# Mutating an antibody Fv against ClpS

The target is the ATP-dependent Clp protease adapter protein ClpS from Helicobacter pylori.

Target sequence: MKMYNIPTPTMAQVIMVDDPITTTEFVISALRDFFDKSLEEAKALTSSIHRDGEGVCGVYPYDIARHRAAWVRDKAKALEFPLKLLVEEIK

Starting Fv, numbered sequentially along each chain: VH: QVQLVQSGAEVKKPGASVKVSCKAFGYIFTGDYMHWVRQAPGQGLEWVGWINPDKGNTRYAQKFQGRVTMTRDTSISTAYMELSRLRSDDTAVYYCARADPYSIDQLISWGQGTMVTVSS VL: DIQMTQSPSSVSASVGDRVTIACQASQYVDDDINWYQQRPGKAPQLLIYKSSTLQSGVPSRFSGSGSGTDFTLTINSLQPEDFATYYCQQGYVFPMTFGGGTKLEIK

The two are predicted to dock like this:
Amino acid sequence: MKMYNIPTPTMAQVIMVDDPITTTEFVISALRDFFDKSLEEAKALTSSIHRDGEGVCGVYPYDIARHRAAWVRDKAKALEFPLKLLVEEIK
Amino acid sequence: QVQLVQSGAEVKKPGASVKVSCKAFGYIFTGDYMHWVRQAPGQGLEWVGWINPDKGNTRYAQKFQGRVTMTRDTSISTAYMELSRLRSDDTAVYYCARADPYSIDQLISWGQGTMVTVSS
Amino acid sequence: DIQMTQSPSSVSASVGDRVTIACQASQYVDDDINWYQQRPGKAPQLLIYKSSTLQSGVPSRFSGSGSGTDFTLTINSLQPEDFATYYCQQGYVFPMTFGGGTKLEIK
């Protein structure tokens, strides 16, 4: 039944961009709470983001990636952090 | 006093490469992101990508991935964009534009533009 | 990618008129909308960021509004220097994308 094939979702990566205001504590907690990282994974990624200027938080179906990025941005915004997360489609 | 000064117009054949420079004045070059945006004649604006001059990390729009390279020389406060395997539809004015790290999507200062013409 | 649709594509108006330009995102972009003015033969200039905040040096006759997917730029009491092309741009997701532009012409 060709007409009933379930389409493969478009995948996207969420990229967190380093900035001089957002605290490491916030970044670690966001990575754990919204990107399913263990504490050690979150610490390592936080250091990598600071060292490299950015880092990939995870890969998800596009709509999920946007939703997770939006939640983190909302939490950051509430604390007056300028944290930026990008959602880039993987093609 | 912020000023971004770009290299001059270029005329290229299809298949060639072009490298456009953007020299920054009046701010700390490594403190802000540098974007590249192009505008084909009579058309709108199209984001090409960015470089963080401090760390050297780059992001490119997918349609340019594999053909564009953005670099910088921090000793002379200059950013570069190189576009390879040029096609006639790459004919455009190429702008550099800066954004501070608090608002990396906001293009607050722009260069004067570099016209790149690709014709056989 | 998020498509940005501007309307109208062009508008003719007189000095002193009020003009409203619309911008619609194909997906949610919060308030991460920036507006640029481009005079003929010149580079674009940032007018408004975060949907409604005027860039330094921009006259108060410019204003912006909207959140989510629907945004407007309003110019009150048009001046001769306001005849230009206006672009909206989302900065919410990668890649950043621009609207097709709205050309404002003198009547």
């Amino acid at each position: 039944m060709k007409m009933y094939n379930i389409p493969t979702p478009t995948m996207a990566q969420v990229i967190m961009v380093d900035d001089p205001i957002t605290t490491t504590e916030f970044v670690i907690s966001a990575l754990r709470d919204f990107f399913d990282k263990s504490l050690e994974e979150a610490k390592a990624l936080t250091s990598s983001i600071h060292r490299d200027g950015e880092g990939v938080c995870g890969v998800y179906p596009y709509d999920i990636a946007r939703h997770r990025a939006a939640w983190v941005r909302d939490k950051a915004k509430a604390l007056e952090f300028p944290l930026k997360l990008l959602v880039e489609e993987i093609k | 006093q912020v000023q971004l000064v770009q290299s001059g117009a270029e005329v290229k054949k299809p298949g060639a490469s072009v490298k456009v420079s953007c020299k920054a004045f009046g701010y700390i070059f490594t403190g802000d992101y540098m974007h590249w945006v192009r505008q084909a004649p009579g058309q709108g604006l199209e984001w090409v990508g960015w470089i963080n001059p401090d760390k050297g990390n780059t992001r490119y729009a997918q349609k340019f991935q594999g053909r564009v390279t953005m670099t910088r020389d921090t000793s002379i406060s200059t950013a570069y964009m190189e576009l390879s395997r040029l096609r006639s539809d790459d004919t455009a004015v190429y702008y550099c534009a800066r954004a501070d790290p608090y608002s990396i999507d906001q293009l607050i200062s722009w260069g004067q533009g570099t016209m790149v013409t690709v014709s056989s | 990618d998020i498509q940005m649709t501007q309307s109208p594509s062009s508008v003719s108006a007189s000095v002193g008129d009020r003009v409203t330009i619309a911008c619609q995102a194909s997906q949610y972009v919060d308030d991460d909308i920036n507006w640029y003015q481009q005079r003929p033969g010149k580079a674009p200039q940032l007018l408004i960021y975060k949907s409604s905040t005027l860039q330094s040096g921009v006259p108060s006759r410019f204003s912006g509004s909207g959140s989510g997917t629907d945004f407007t730029l309003t110019i009150n009491s048009l001046q001769p220097e306001d005849f230009a092309t206006y672009y909206c741009q989302q900065g919410y997701v990668f890649p950043m994308t621009f609207g097709g532009g709205t050309k404002l012409e003198i009547k």

All structures and binding verdicts here are computed, and none has been tested by experiment.

1. Heavy-chain Asp100 has no steady target contact, Tyr102 rests on target Pro20, Ile21 and Pro82, and heavy-chain Ile104 lies against target Val17 and Lys84. Are heavy-chain Asp100→Glu, Tyr102→Leu and Ile104→Pro together positive, negative or null for affinity? Negative, the prediction says. The mutant has no reliable pose to explain why, and the starting design remains the parent.

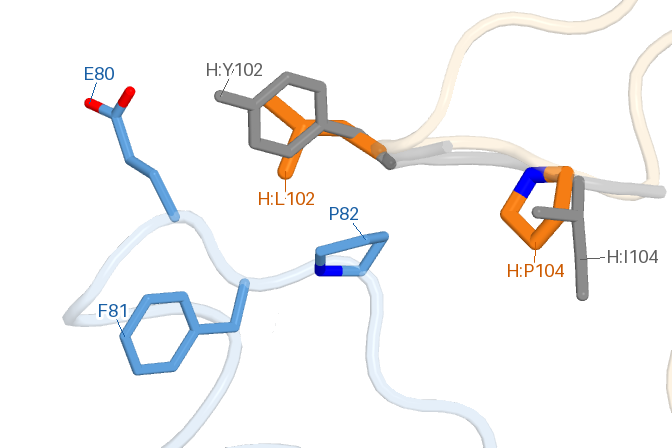
Heavy-chain Tyr102→Leu and Ile104→Pro near target Glu80, Phe81 and Pro82, with the parent overlaid on the mutant's pose, old side chains gray, new ones orange and target residues blue. Here and below, any dashes link polar atoms that lie close in one sampled model; the text counts only contacts that most of the models share.

2. Heavy-chain Asn57 hydrogen-bonds to target Glu54, heavy-chain Arg59 forms salt bridges with target Glu54 and Glu88, and light-chain Gln27 hydrogen-bonds to target Tyr62 and Arg66. Do heavy-chain Asn57→Arg and Arg59→Thr with light-chain Gln27→Tyr weaken or strengthen binding? They weaken predicted binding. The new contacts are uncertain, but short, neutral threonine cannot reproduce arginine's salt bridges, which may contribute.

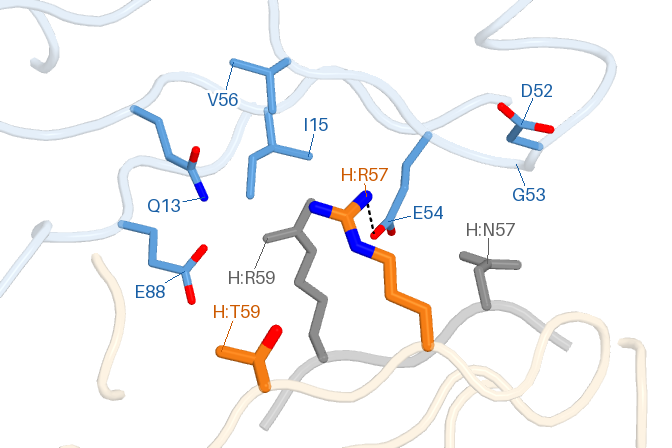
Heavy-chain Arg59→Thr and Asn57→Arg near target Ile15, Glu54 and Glu88.

3. Heavy-chain Ile104 touches target Val17 and Lys84. Light-chain Gly91 makes a backbone hydrogen bond to that lysine, while light-chain Thr53 has no steady partner. What does heavy-chain Ile104→Pro with light-chain Thr53→Ser and Gly91→Met do to binding? It slightly impairs modelled binding. The placement is too doubtful to reveal a cause.

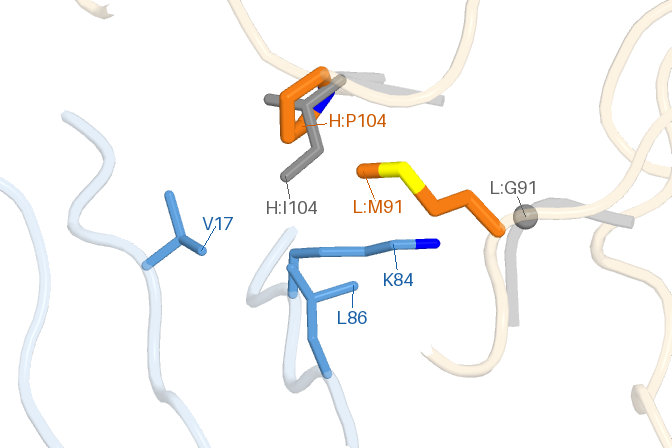
Heavy-chain Ile104→Pro and light-chain Gly91→Met near target Val17, Lys84 and Leu86.

4. In the heavy chain, Tyr33 grazes target Val17 and Gly53, Trp50 covers target Val17 and Leu86, and Asp105 pairs with target Lys84. Is the heavy-chain Tyr33→Leu, Trp50→Val and Asp105→Tyr mutant a tighter or looser binder than the parent? Looser, as computed. No dependable pose emerges, though shrinking the aromatics and removing the acid plausibly costs both nonpolar contact and charge pairing.

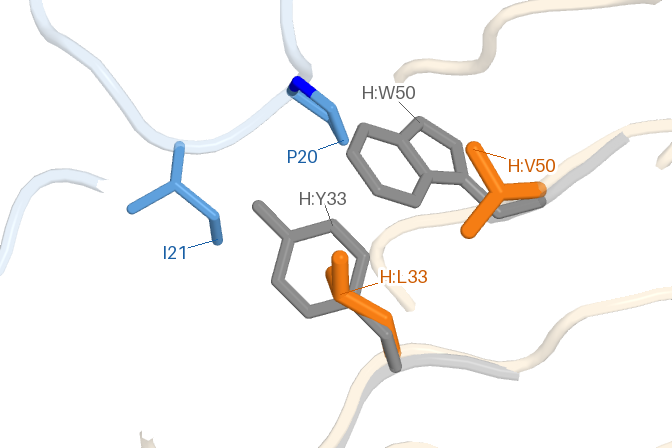
Heavy-chain Tyr33→Leu and Trp50→Val near target Pro20 and Ile21, with the parent overlaid.

5. Heavy-chain Tyr33 skims target Val17 and Gly53, heavy-chain Tyr102 sits on target Pro20, Ile21 and Pro82, and light-chain Val29 brushes target Arg66. Would you call heavy-chain Tyr33→Phe and Tyr102→Thr with light-chain Val29→Ile beneficial, detrimental or neutral? Detrimental to predicted binding. With the pose unresolved, the contacts offer no explanation.

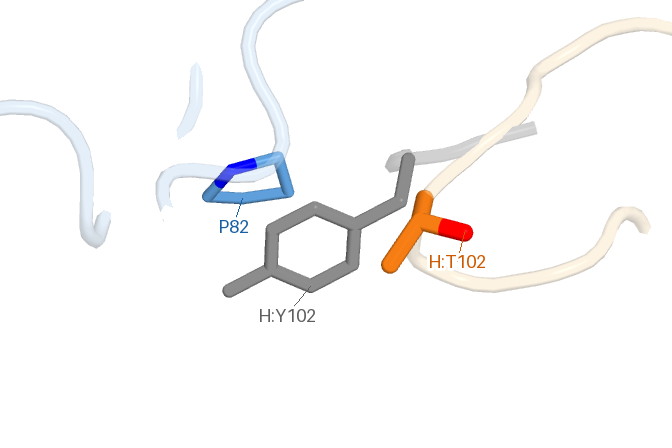
Heavy-chain Tyr102→Thr near target Pro82, with the parent overlaid.

6. Heavy-chain Tyr102, in CDR-H3, meets the target's loops at Pro20, Ile21 and Pro82. How does a mutant with only Tyr102→Leu bind compared with the parent? It is predicted to bind more tightly, and becomes the parent. Leucine keeps the proline contacts but leaves Ile21. Heavy-chain Asn57 settles against target Glu54, and heavy-chain Pro101 loses target Pro20. A smaller side chain may fit these prolines better, and the first mutant's setback probably involves its other mutations.

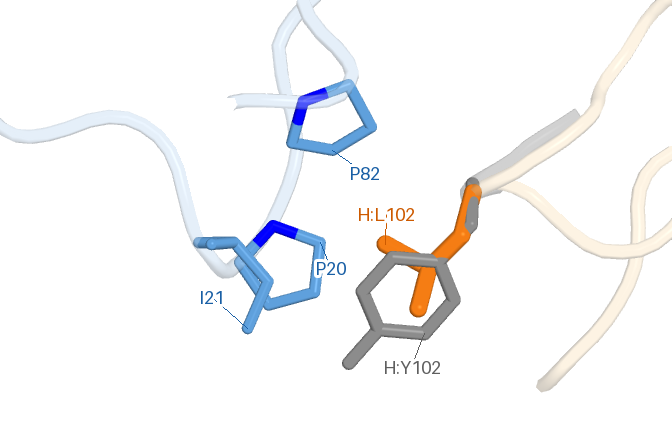
Heavy-chain Tyr102→Leu near target Pro20, Ile21 and Pro82.

7. Heavy-chain Thr58 just reaches target Glu54, and heavy-chain Ile104 contacts target Val17 and Lys84. Light-chain Asp30 pairs with target Lys77 but sits near the like charge of target Asp74. Are heavy-chain Thr58→Ala and Ile104→Pro with light-chain Asp30→Gly positive, negative or null for affinity? Strongly negative, by prediction. The pose is unreliable, but glycine may cost more in charge pairing and loop stiffness than it saves in repulsion.

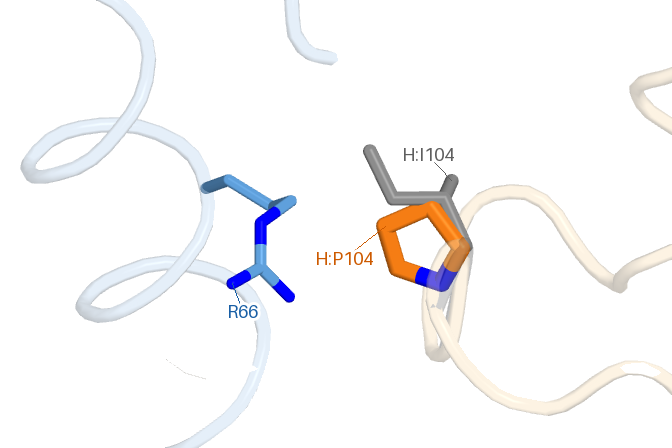
Heavy-chain Ile104→Pro near target Arg66, with the parent overlaid.

8. Heavy-chain Pro101 now lacks a steady contact, heavy-chain Ile104 touches target Val17 and Lys84, and light-chain Gly91, in CDR-L3, bonds to that lysine through its backbone. Do heavy-chain Pro101→Arg and Ile104→Pro with light-chain Gly91→Phe weaken or strengthen binding? They greatly strengthen predicted binding, and all three carry forward. Phe91 keeps the backbone bond and reaches target Leu86, Pro104 retains only Lys84, and Arg101 brushes target Asp18 and Pro20. Light-chain Gln27 and Tyr92 gain hydrogen bonds to target Tyr62 and Arg73, respectively, while losses include heavy-chain Asp105's salt bridge. Covering a leucine with a nonpolar ring could explain the gain, although none of these mutations is tested alone.

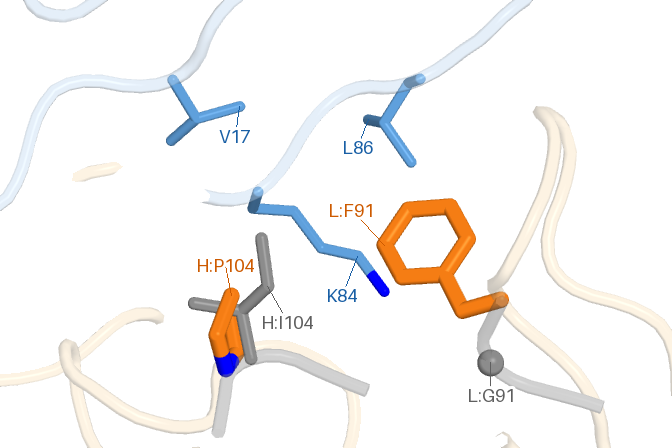
Light-chain Gly91→Phe and heavy-chain Ile104→Pro near target Val17, Lys84 and Leu86.

9. Heavy-chain Trp50 covers target Val17 and Leu86, and light-chain Tyr28 makes a backbone hydrogen bond to target Arg66. Light-chain Phe94 lies on target Leu86 and Glu88, pairing backbones with Val87. What does heavy-chain Trp50→Gln with light-chain Tyr28→Leu and Phe94→Glu do to binding? It severely impairs computed binding. No trustworthy pose remains, perhaps because polar side chains suit the nonpolar patch around Leu86 poorly.

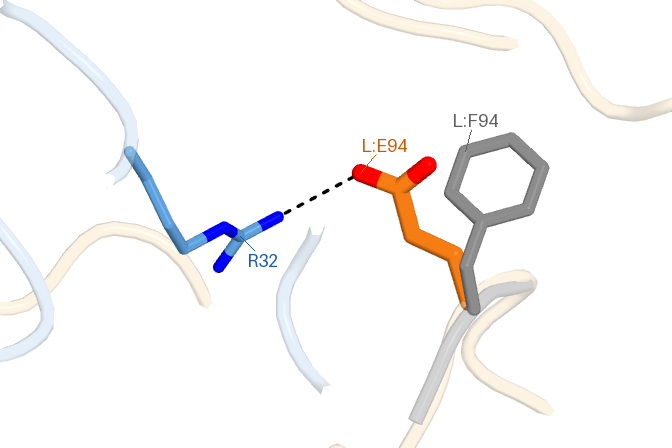
Light-chain Phe94→Glu near target Arg32, with the parent overlaid.

10. Heavy-chain Asp54 has no steady partner, heavy-chain Pro104 touches target Lys84, and light-chain Phe91 engages target Lys84 and Leu86. Do heavy-chain Asp54→Gly and Pro104→Ile with light-chain Phe91→Tyr give a tighter or looser binder than the parent? Far looser, in the model. The contacts are unresolved. An added hydroxyl may sit badly near Leu86, or the ring may need proline nearby, but the glycine could also matter.

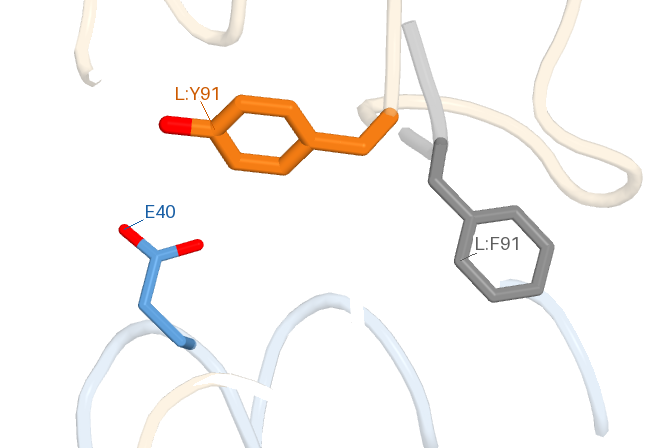
Light-chain Phe91→Tyr near target Glu40, with the parent overlaid.

11. In the light chain, Gln27 hydrogen-bonds to target Tyr62 and Arg66, Val29 grazes target Arg66, and Tyr92 lies along and hydrogen-bonds to target Arg73. Are light-chain Gln27→Ile, Val29→Gln and Tyr92→Glu beneficial, detrimental or neutral? Detrimental to expected affinity. Glu92 forms salt bridges with target Arg66 and Arg73, and light-chain Asp30 and Asp32 add others. Yet Ile27 loses the hydrogen bonds, Gln29 only grazes, and light-chain Val93 and Phe94 lose their packing against target Val87 and Leu86, respectively. Extra charge pairs apparently cannot replace a close fit.

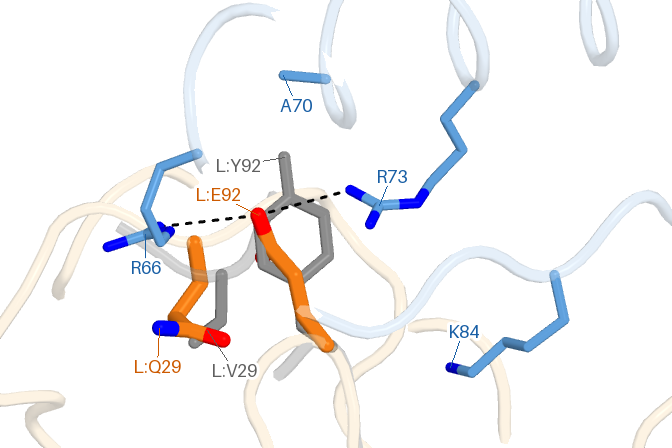
Light-chain Tyr92→Glu and Val29→Gln near target Arg66, Ala70, Arg73 and Lys84.

12. Heavy-chain Arg59 touches target Ile15 and bridges Glu54 and Glu88. Light-chain Tyr28 bonds through its backbone to target Arg66, and light-chain Val93 rests on target Val87. How does the mutant with heavy-chain Arg59→Tyr and light-chain Tyr28→Trp and Val93→Ser bind compared with the parent? Much more weakly, by prediction. Its pose is uncertain, and lost charge or lost nonpolar contact could each contribute.

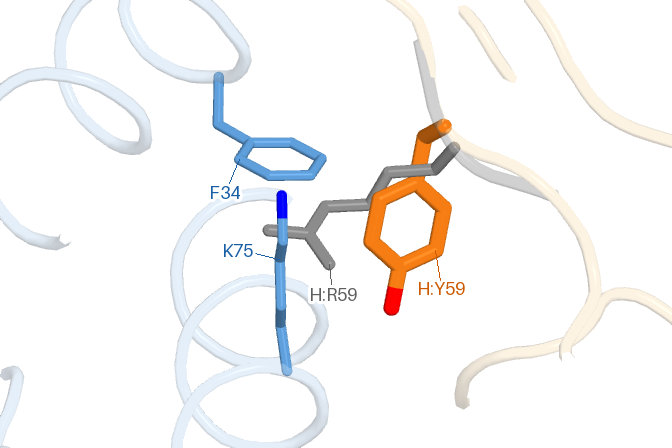
Heavy-chain Arg59→Tyr near target Phe34 and Lys75, with the parent overlaid.

13. Heavy-chain Arg59, in CDR-H2, offers its positive charge to target Glu54 and Glu88. Is Arg59→Tyr alone positive, negative or null for affinity? Strongly negative, as computed. The mutant finds no convincing pose, probably because a neutral ring cannot satisfy these acids. This mutation could by itself account for the previous result.

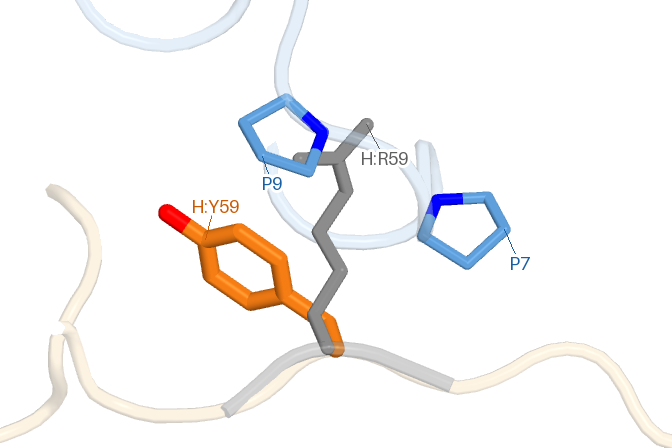
Heavy-chain Arg59→Tyr near target Pro7 and Pro9, with the parent overlaid.

14. Heavy-chain Asn57 hydrogen-bonds to target Glu54, heavy-chain Asp105 now only skims target Lys84, and light-chain Tyr92 hydrogen-bonds to target Arg73. Do heavy-chain Asn57→His and Asp105→Ala with light-chain Tyr92→Trp weaken or strengthen binding? They sharply weaken modelled binding. The new contacts cannot be trusted, but bulkier rings may upset the hydrogen-bond geometry.

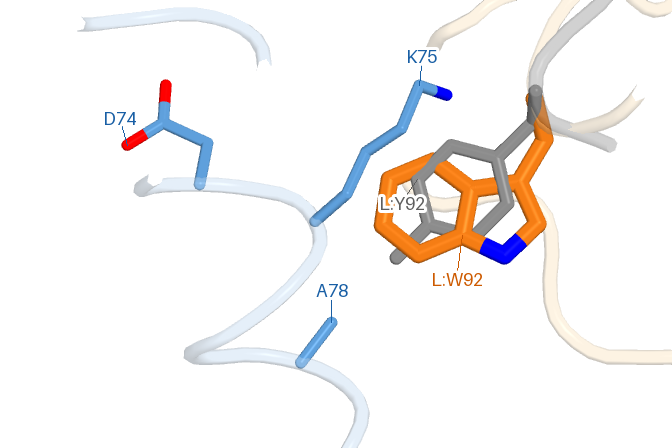
Light-chain Tyr92→Trp near target Asp74, Lys75 and Ala78, with the parent overlaid.

15. In this parent, heavy-chain Leu102 touches target Pro20, Ile21 and Pro82. Light-chain Gln55 has no steady contact, and light-chain Phe94 lies along target Leu86, Val87 and Glu88. What does heavy-chain Leu102→Thr with light-chain Gln55→His and Phe94→Leu do to binding? It greatly enhances predicted binding, and the mutant becomes the parent. Thr102 keeps the prolines, Leu94 preserves the packing and backbone bond, and His55 still lacks a steady partner. Heavy-chain Gln62 and light-chain Asp1 gain hydrogen bonds to target Glu89. Smaller side chains may let the framework settle closer, but no single mutation can take the credit.

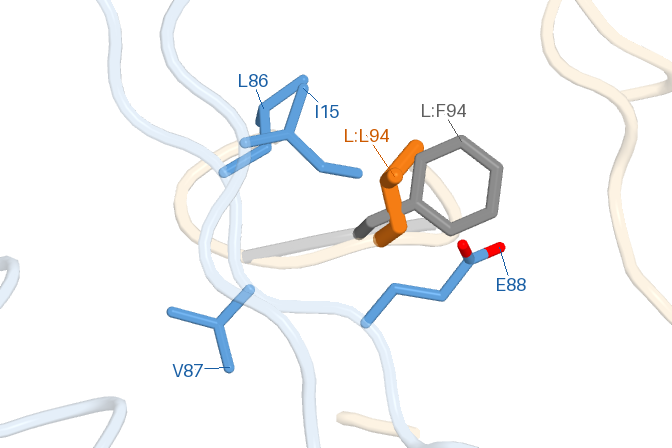
Light-chain Phe94→Leu near target Ile15, Leu86, Val87 and Glu88.

16. Heavy-chain Trp50 covers target Val17 and Leu86, heavy-chain Lys55 leans on target Arg51 and Asp52, and light-chain Phe91 engages target Lys84 and Leu86. Do heavy-chain Trp50→Met and Lys55→Asp with light-chain Phe91→Glu give a tighter or looser binder than the parent? Far looser, the prediction says, so the parent stays. No reliable pose results. Removing the rings around target Leu86 and placing an acid near target Asp52 are both plausible costs.

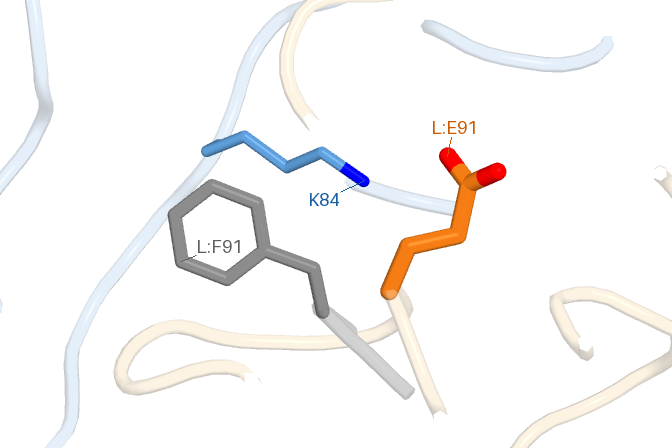
Light-chain Phe91→Glu near target Lys84, with the parent overlaid.

The best design is mutant 15, predicted to bind far better than the start and modelled with confidence. It carries heavy-chain Pro101→Arg, Tyr102→Thr and Ile104→Pro, and light-chain Gln55→His, Gly91→Phe and Phe94→Leu.

Final Fv: VH: QVQLVQSGAEVKKPGASVKVSCKAFGYIFTGDYMHWVRQAPGQGLEWVGWINPDKGNTRYAQKFQGRVTMTRDTSISTAYMELSRLRSDDTAVYYCARADRTSPDQLISWGQGTMVTVSS VL: DIQMTQSPSSVSASVGDRVTIACQASQYVDDDINWYQQRPGKAPQLLIYKSSTLHSGVPSRFSGSGSGTDFTLTINSLQPEDFATYYCQQFYVLPMTFGGGTKLEIK

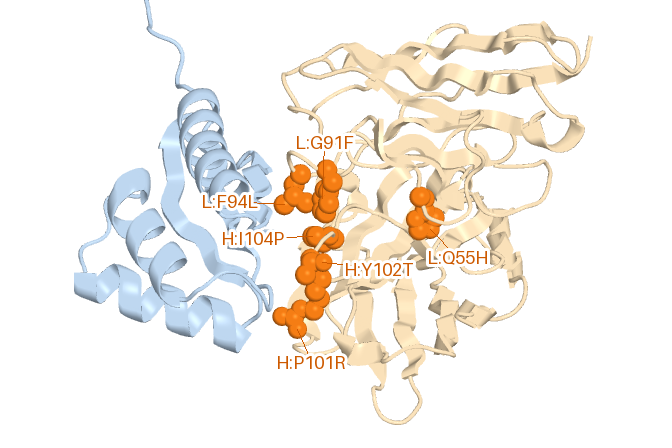
The final complex, with the target pale blue, the binder pale orange and side chains that differ from the start as orange spheres.

So what does ClpS want from a binder? The predictions favor nonpolar cover for its strand residues Val17 and Leu86, supplied by heavy-chain Trp50 and light-chain Phe91 and Leu94, alongside backbone hydrogen bonds to target Lys84 and Val87. Single mutations give the clearest advice: keep heavy-chain Arg59 against target Glu54 and Glu88, and prefer something smaller than tyrosine at heavy-chain position 102, against target Pro20 and Pro82.

Around that core, the favored design sets heavy-chain Pro104 on target Lys84, pairs heavy-chain Arg101 with target Asp18, and offers light-chain Asp30 and Asp31 to target Lys77. It also keeps the hydrogen-bonding side chains of heavy-chain Asn57 and light-chain Gln27 and Tyr92. More tentatively, since these mutations come in groups, the predictions argue against placing polar or charged groups over target Leu86, and against trading well-fitted hydrogen bonds for extra salt bridges.